# Replacements in a helical minibinder against a Mucilaginibacter P/Homo B domain-containing protein

The surface covered on this target, a P/Homo B domain-containing protein from Mucilaginibacter, is made mostly of loops, with some strand residues and both ends of the chain shown. It mixes hydrophobic side chains with polar groups and exposed backbone. The binder has 63 residues in three helices.

Target sequence: MDISSNQLSFATLTGDYPAVNIPSATTANTITLVATGQTHGSIITDLLFRSLDTTTRNFDIILCTTGAQTTAENAVVQVSIPASSGNTGVTSLASLASLAPALFDIDMAGNRVINLESTWSIYVKNTSATTGAFYVRAKRRNF

Starting binder: SEELQDEFFDYMMMILLAYMGPNIEEQARRRAAKFREEVKQMSPEQQREAVRQAREKAEELYA

This is the structural model for those sequences.
């Protein structure tokens, strides 16, 4: 918590957008870290997938304490990322909140949220080898 | 002051529950306790300001 500003962090809730590149030719079942909860915890309001792959690819979403990402029950849902998502001016970015809304809680204002403690992380796992890159970005707000 | 820390904790709980959803009260309590510990390390003047900001935010969210 930073008191040196005119407003404490919980009053403004600082946002950032951690992003990861999953290259083309990434081996099937590769687990990639997208975001870890910050010191006082975070909320994730979405994960956004941009795909340069011309094949629709499935990803497991893994939500767990950081370091437990290989335990099978921590893959909480599988989503299908359409070919070329967010990459042609025609196909939209793939949104986890749209693809798997049941994974999210609803905050007081009606926004979808995933709560991420400082010791928790969200990962993605490509279930097949990639033939184009994926850019995965979390919408994260930090306390 | 313990009174200021407790008042801060109560408003911080309201803020966290507004953002985290209704089913995670135990997580909110743990986060609020972390914030309360940081407020404990502040001067009395800083503690009053933390309470003021937490109250203002809570009132905004629950208006």
């Amino acid at each position: 918590m930073d008191i040196s500003s005119n407003q404490l962090s919980f009053a403004t809730l600082t946002g950032d957008y951690p992003a990861v590149n999953i290259p083309s030719a990434t081996t099937a079942n590769t687990i990639t870290l997208v975001a870890t909860g910050q010191t006082h915890g975070s909320i994730i309001t979405d994960l956004l997938f941009r795909s340069l792959d011309t094949t629709t690819r499935n990803f497991d979403i893994i939500l767990c304490t950081t370091g437990a990402q290989t335990t099978a029950e921590n893959a909480v849902v599988q989503v299908s990322i359409p070919a070329s998502s967010g990459n042609t001016g025609v196909t939209s970015l793939a949104s986890l909140a749209s693809l798997a809304p049941a994974l999210f809680d609803i905050d007081m204002a009606g926004n979808r949220v995933i709560n991420l403690e400082s010791t928790w992380s969200i990962y993605v796992k490509n279930t097949s080898a990639t033939t184009g890159a994926f850019y995965v970005r979390a919408k994260r707000r930090n306390f | 002051s313990e009174e200021l820390q407790d008042e801060f904790f109560d408003y911080m709980m309201m803020i966290l529950l507004a953002y985290m959803g209704p089913n995670i009260e135990e997580q909110a309590r743990r986060r609020a306790a972390k914030f309360r510990e940081e407020v404990k390390q502040m001067s009395p003047e800083q503690q009053r300001e933390a309470v003021r900001q937490a109250r203002e935010k809570a009132e905004e969210l629950y208006a």

All structures and outcomes here come from computation, with no experimental measurement. Each mutant is made from and compared with the reference, the best design so far, and replacements carry forward only when they improve on it.

## Alanine 18 to phenylalanine

Changing alanine 18 to phenylalanine in helix 1 leaves predicted binding about the same. The ring adds contact with target Ala109, while the backbone hydrogen bond to target Met108, which needs no particular side chain, persists.

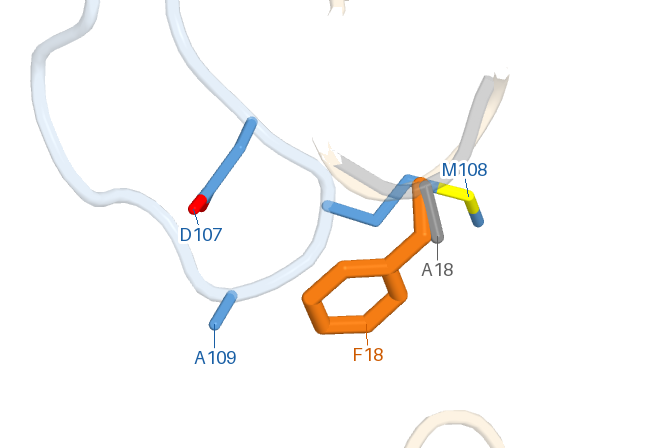
Alanine 18 to phenylalanine beside target Asp107, Met108 and Ala109, with the old side chain gray, the new one orange and target residues blue. Throughout, dashed lines are the polar contacts of just the one model drawn; the text counts only contacts that most of the models share.

## Phenylalanine 35 to alanine

The phenylalanine 35 to alanine mutant is a poorer predicted binder. The original ring extends from helix 2 against target Met1, Phe10, His40 and Phe143. The mutant cannot be placed reliably, perhaps because a methyl group leaves this largely aromatic patch unfilled.

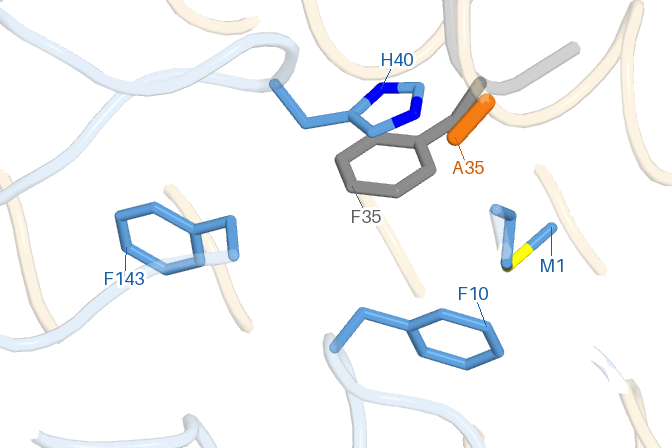
Phenylalanine 35 to alanine, with target Met1, Phe10, His40 and Phe143.

## Phenylalanine 35 to valine

Phenylalanine 35 to valine also gives a poorer predicted binder. Its position on the target is uncertain, and valine, though hydrophobic, may be too short to stand in for the ring.

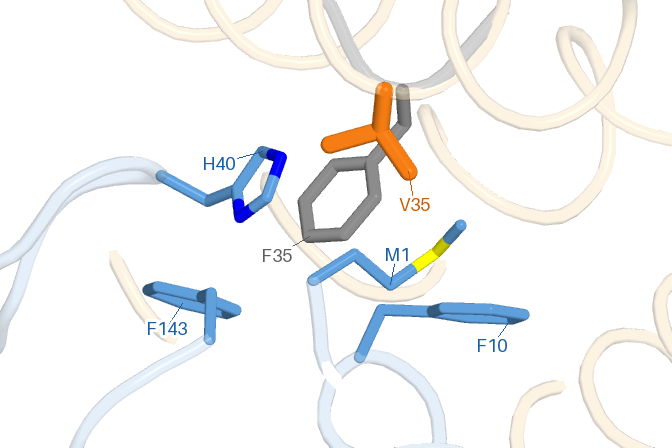
Phenylalanine 35 to valine among target Met1, Phe10, His40 and Phe143.

## Methionine 12 to tryptophan and glutamine 53 to lysine

Together, methionine 12 to tryptophan in helix 1 and glutamine 53 to lysine in helix 3 make a poorer predicted binder. Both original residues touch target Phe10, and the glutamine hydrogen-bonds to the target backbone at Asn6 and Leu8. No dependable complex emerges. Added bulk or lost hydrogen bonds could be responsible, but the two effects cannot be separated.

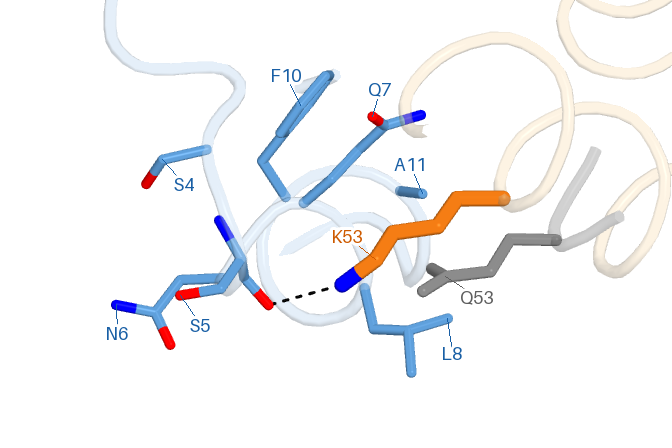
Glutamine 53 to lysine near target Asn6, Gln7, Leu8 and Phe10.

## Isoleucine 24 to serine

Isoleucine 24 to serine, in the loop after helix 1, yields a better predicted binder. Packing against target Asn115 becomes a hydrogen bond, although binder Gln46 loses contact with target Ile3. A hydroxyl plausibly suits the asparagine's polar amide better than a hydrocarbon does. This mutant becomes the reference.

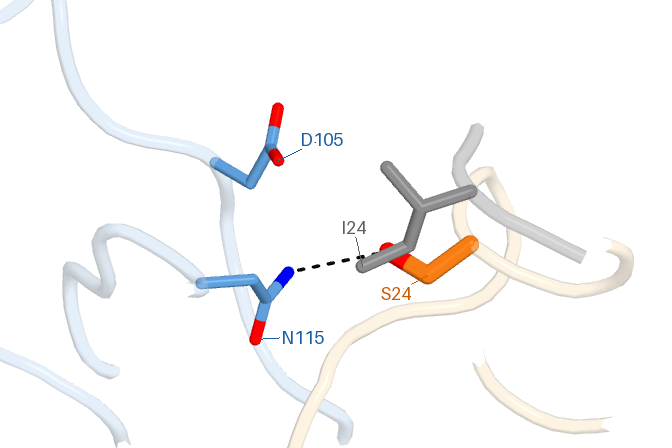
Isoleucine 24 to serine beside target Asp105 and Asn115.

## Phenylalanine 35 to isoleucine

A poorer predicted binder results from changing phenylalanine 35 to isoleucine. The mutant has no trustworthy placement, which suggests that, with these neighbours, a branched chain cannot reproduce the ring's packing.

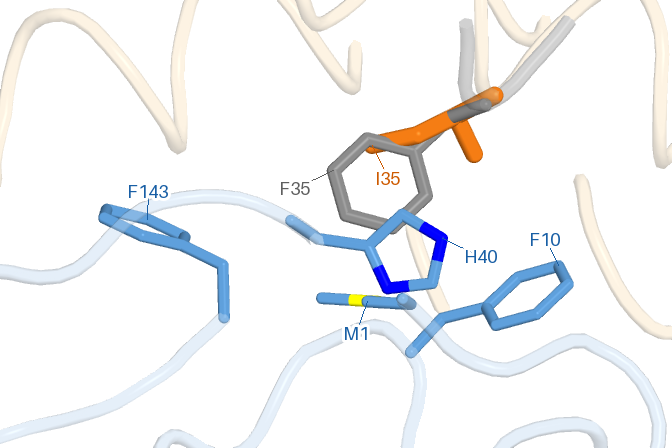
Phenylalanine 35 to isoleucine, with target Met1, Phe10, His40 and Phe143.

## Glutamate 38 to threonine

Glutamate 38 to threonine in helix 2 gives a comparable predicted binder. Hydrogen bonds to target His40 and the target Met1 backbone disappear. New packing may compensate, as the threonine meets target Ile3 and binder Tyr19 reaches target Arg141.

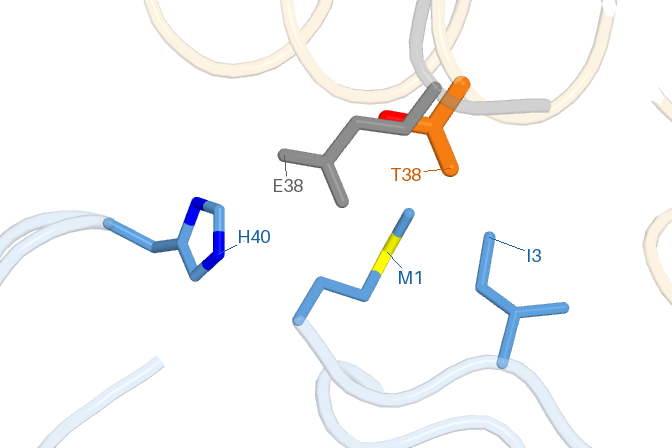
Glutamate 38 to threonine near target Met1, Ile3 and His40.

## Methionine 20 to phenylalanine

Predicted binding hardly moves with methionine 20 to phenylalanine in helix 1. The ring adds contact with target Ile43. Hydrogen bonding to target Asn115 passes from binder residues 20 and 24 to binder Gln27 and Arg31, apparently an even trade.

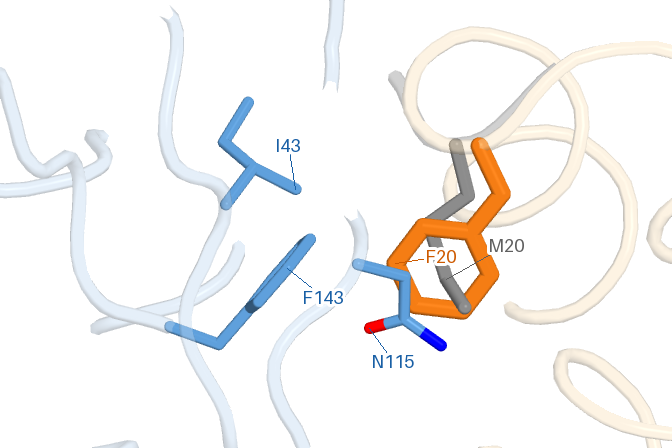
Methionine 20 to phenylalanine beside target Ile43, Asn115 and Phe143.

## Phenylalanine 8 to methionine

The phenylalanine 8 to methionine mutant roughly matches the reference as a predicted binder. Either side chain rests on target Phe10 from helix 1, so an aromatic ring seems unnecessary here.

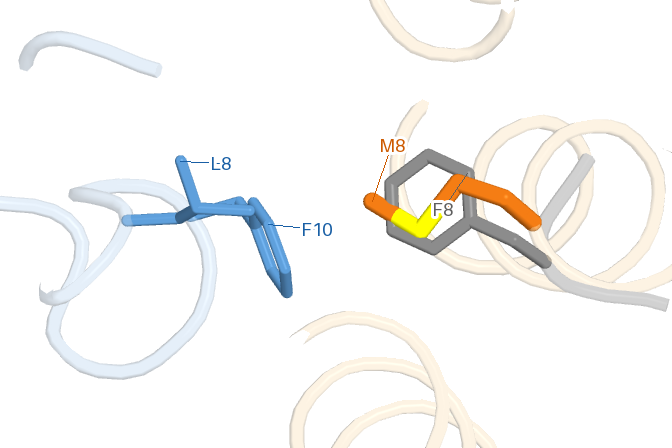
Phenylalanine 8 to methionine, with target Leu8 and Phe10.

## Phenylalanine 8 to glutamate

With phenylalanine 8 to glutamate, the design is a poorer predicted binder. Its bound arrangement is unresolved. Since methionine is tolerated, the likely problem is a charge where target Phe10 previously had a nonpolar partner.

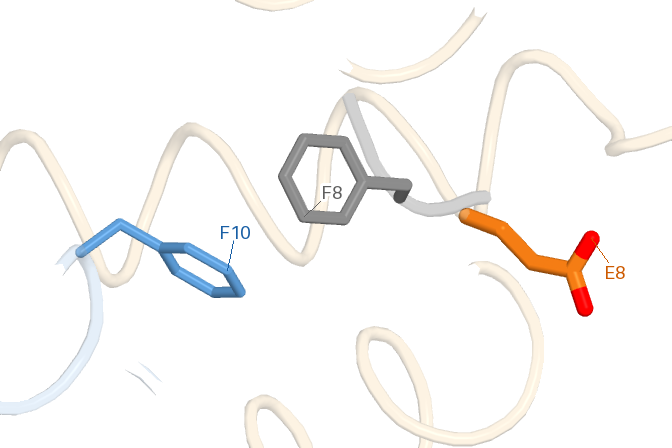
Phenylalanine 8 to glutamate near target Phe10, with the mutant laid onto the reference's pose.

## Valine 39 to methionine

Valine 39 to methionine in helix 2 makes little difference to predicted binding. Both side chains only graze target Met1. New contacts from binder Phe8 to target Met1 and binder Gln46 to target Ile3 bring no evident benefit.

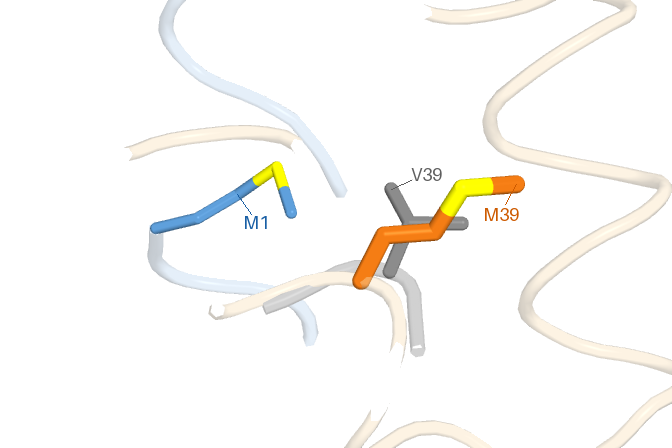
Valine 39 to methionine beside target Met1.

## Glutamate 38 to aspartate

Shortening glutamate 38 to aspartate produces a similar predicted binder. The hydrogen bond to the target Met1 backbone survives, while this position's contacts with target His40 vanish. As with threonine, they appear dispensable.

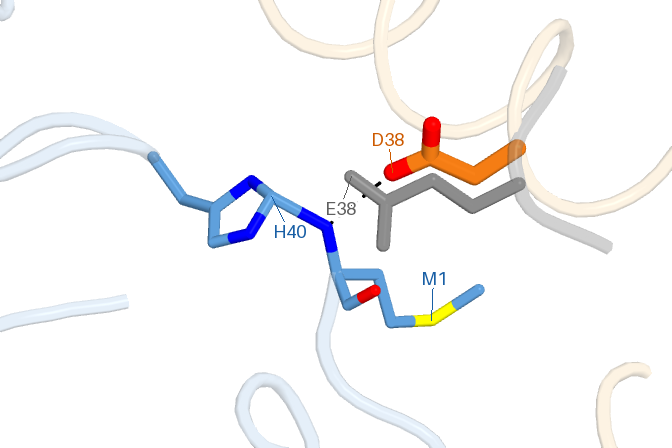
Glutamate 38 to aspartate, with target Met1 and His40.

## Methionine 12 to isoleucine

The methionine 12 to isoleucine mutant is neither a better nor a poorer predicted binder. Isoleucine keeps the hydrophobic contact with target Phe10, and binder Glu38 stops packing against target His40 at no apparent cost.

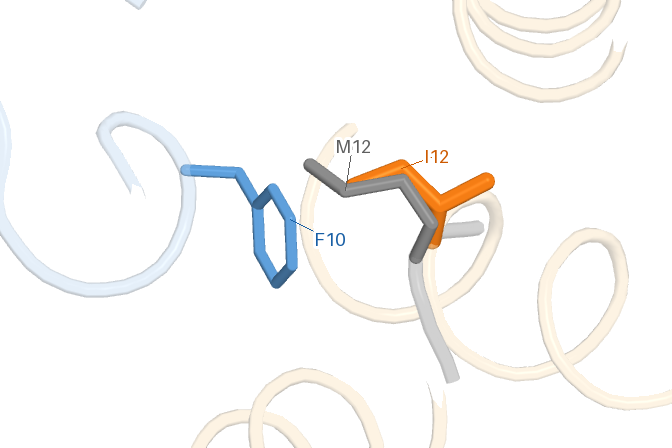
Methionine 12 to isoleucine beside target Phe10.

## Glutamate 49 to serine

Glutamate 49 to serine in helix 3 leaves predicted binding essentially unchanged. Neither residue holds a consistent contact with the target, which probably explains the tolerance.

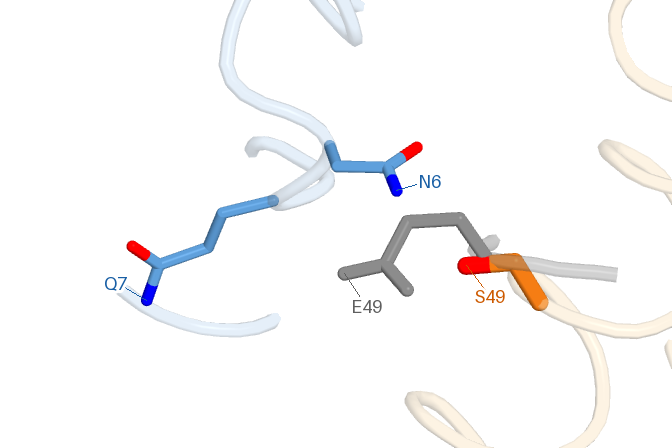
Glutamate 49 to serine, with target Asn6 and Gln7.

## Arginine 31 to methionine

Changing arginine 31 to methionine in helix 2 gives a better predicted binder. Methionine gives up a hydrogen bond to the target Leu116 backbone, stays against target Gly41 and Phe143, and adds packing with target Glu117. An uncharged, flexible chain may fit this partly nonpolar spot more comfortably.

Gains elsewhere may also contribute: binder Ile15 meets target Phe10, binder Gln46 regains target Ile3, and binder Gln53 hydrogen-bonds to the target Asn6 backbone. The reference now carries Ser24 and Met31.

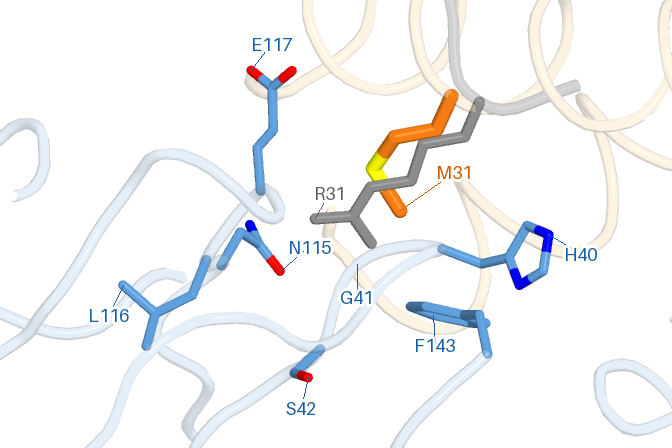
Arginine 31 to methionine among target Gly41, Leu116, Glu117 and Phe143.

## Isoleucine 15 to valine and phenylalanine 35 to isoleucine

Combining isoleucine 15 to valine in helix 1 with phenylalanine 35 to isoleucine makes a far better predicted binder, which becomes the reference. Binder residue 15 moves from target Phe10 to Ala11. Binder Ile35 keeps target Phe10 and His40 but loses Met1 and Phe143.

Elsewhere, binder Met12 gains target Ala11, binder Met42 shifts from target Ile3 to Leu8, and binder Gln27 hydrogen-bonds to the target Asn115 backbone. Binder Met20 and Glu38 stop packing against target Phe143 and Met1, respectively.

Two smaller side chains may let the target's N-terminal segment settle differently. Ile35 was unfavorable before Val15 and Met31 were present, so its effect appears to depend on context, and neither new replacement can take the credit alone.

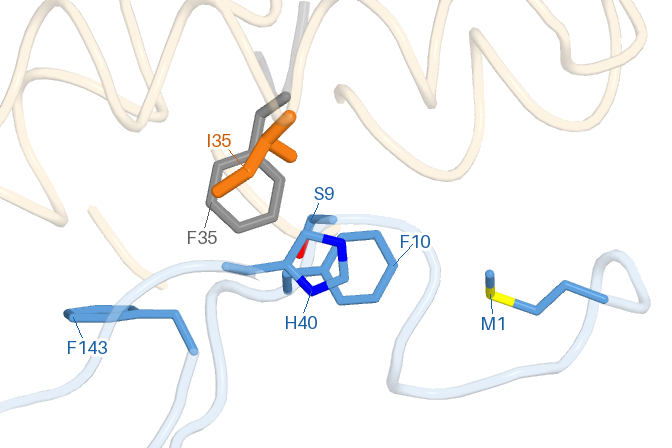
Phenylalanine 35 to isoleucine, with target Met1, Ser9, Phe10, His40 and Phe143.

## The resulting design

The best design carries Val15, Ser24, Met31 and Ile35. It is a far better predicted binder than the starting design, and its interface is modelled with confidence.

Final binder: SEELQDEFFDYMMMVLLAYMGPNSEEQARRMAAKIREEVKQMSPEQQREAVRQAREKAEELYA

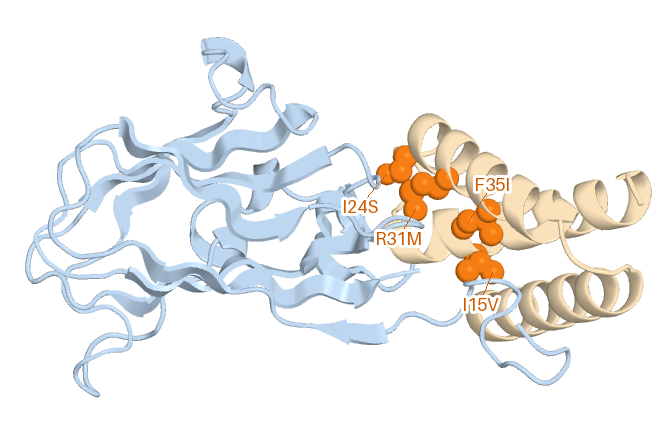
The whole final complex, with the target pale blue, the binder pale orange and side chains that differ from the start as orange spheres.

## What this target wants from a binder

The predictions favor a hydrophobic binder face over target Phe10, Ala11, Leu13 and Phe143, supplied by Met12, Val15, Leu16, Tyr19, Met31 and Ile35. Binder position 8 accepts phenylalanine or methionine, position 12 accepts methionine or isoleucine, and position 31 does better with methionine than arginine. Position 35 needs a substantial hydrophobic side chain matched to its neighbours: phenylalanine in the original setting, or isoleucine alongside Val15 and Met31.

Around this face, the models favor a small hydrogen-bonding residue at binder position 24 for target Asn115. They also retain hydrogen bonds to the target backbone from binder Ala18, Gln27, Lys34 and Gln53. Binder positions 18, 20, 38, 39 and 49 tolerate the replacements tried, without gain.

The predictions argue against glutamate at binder position 8, against shrinking position 35 on its own, and against pairing tryptophan at 12 with lysine at 53.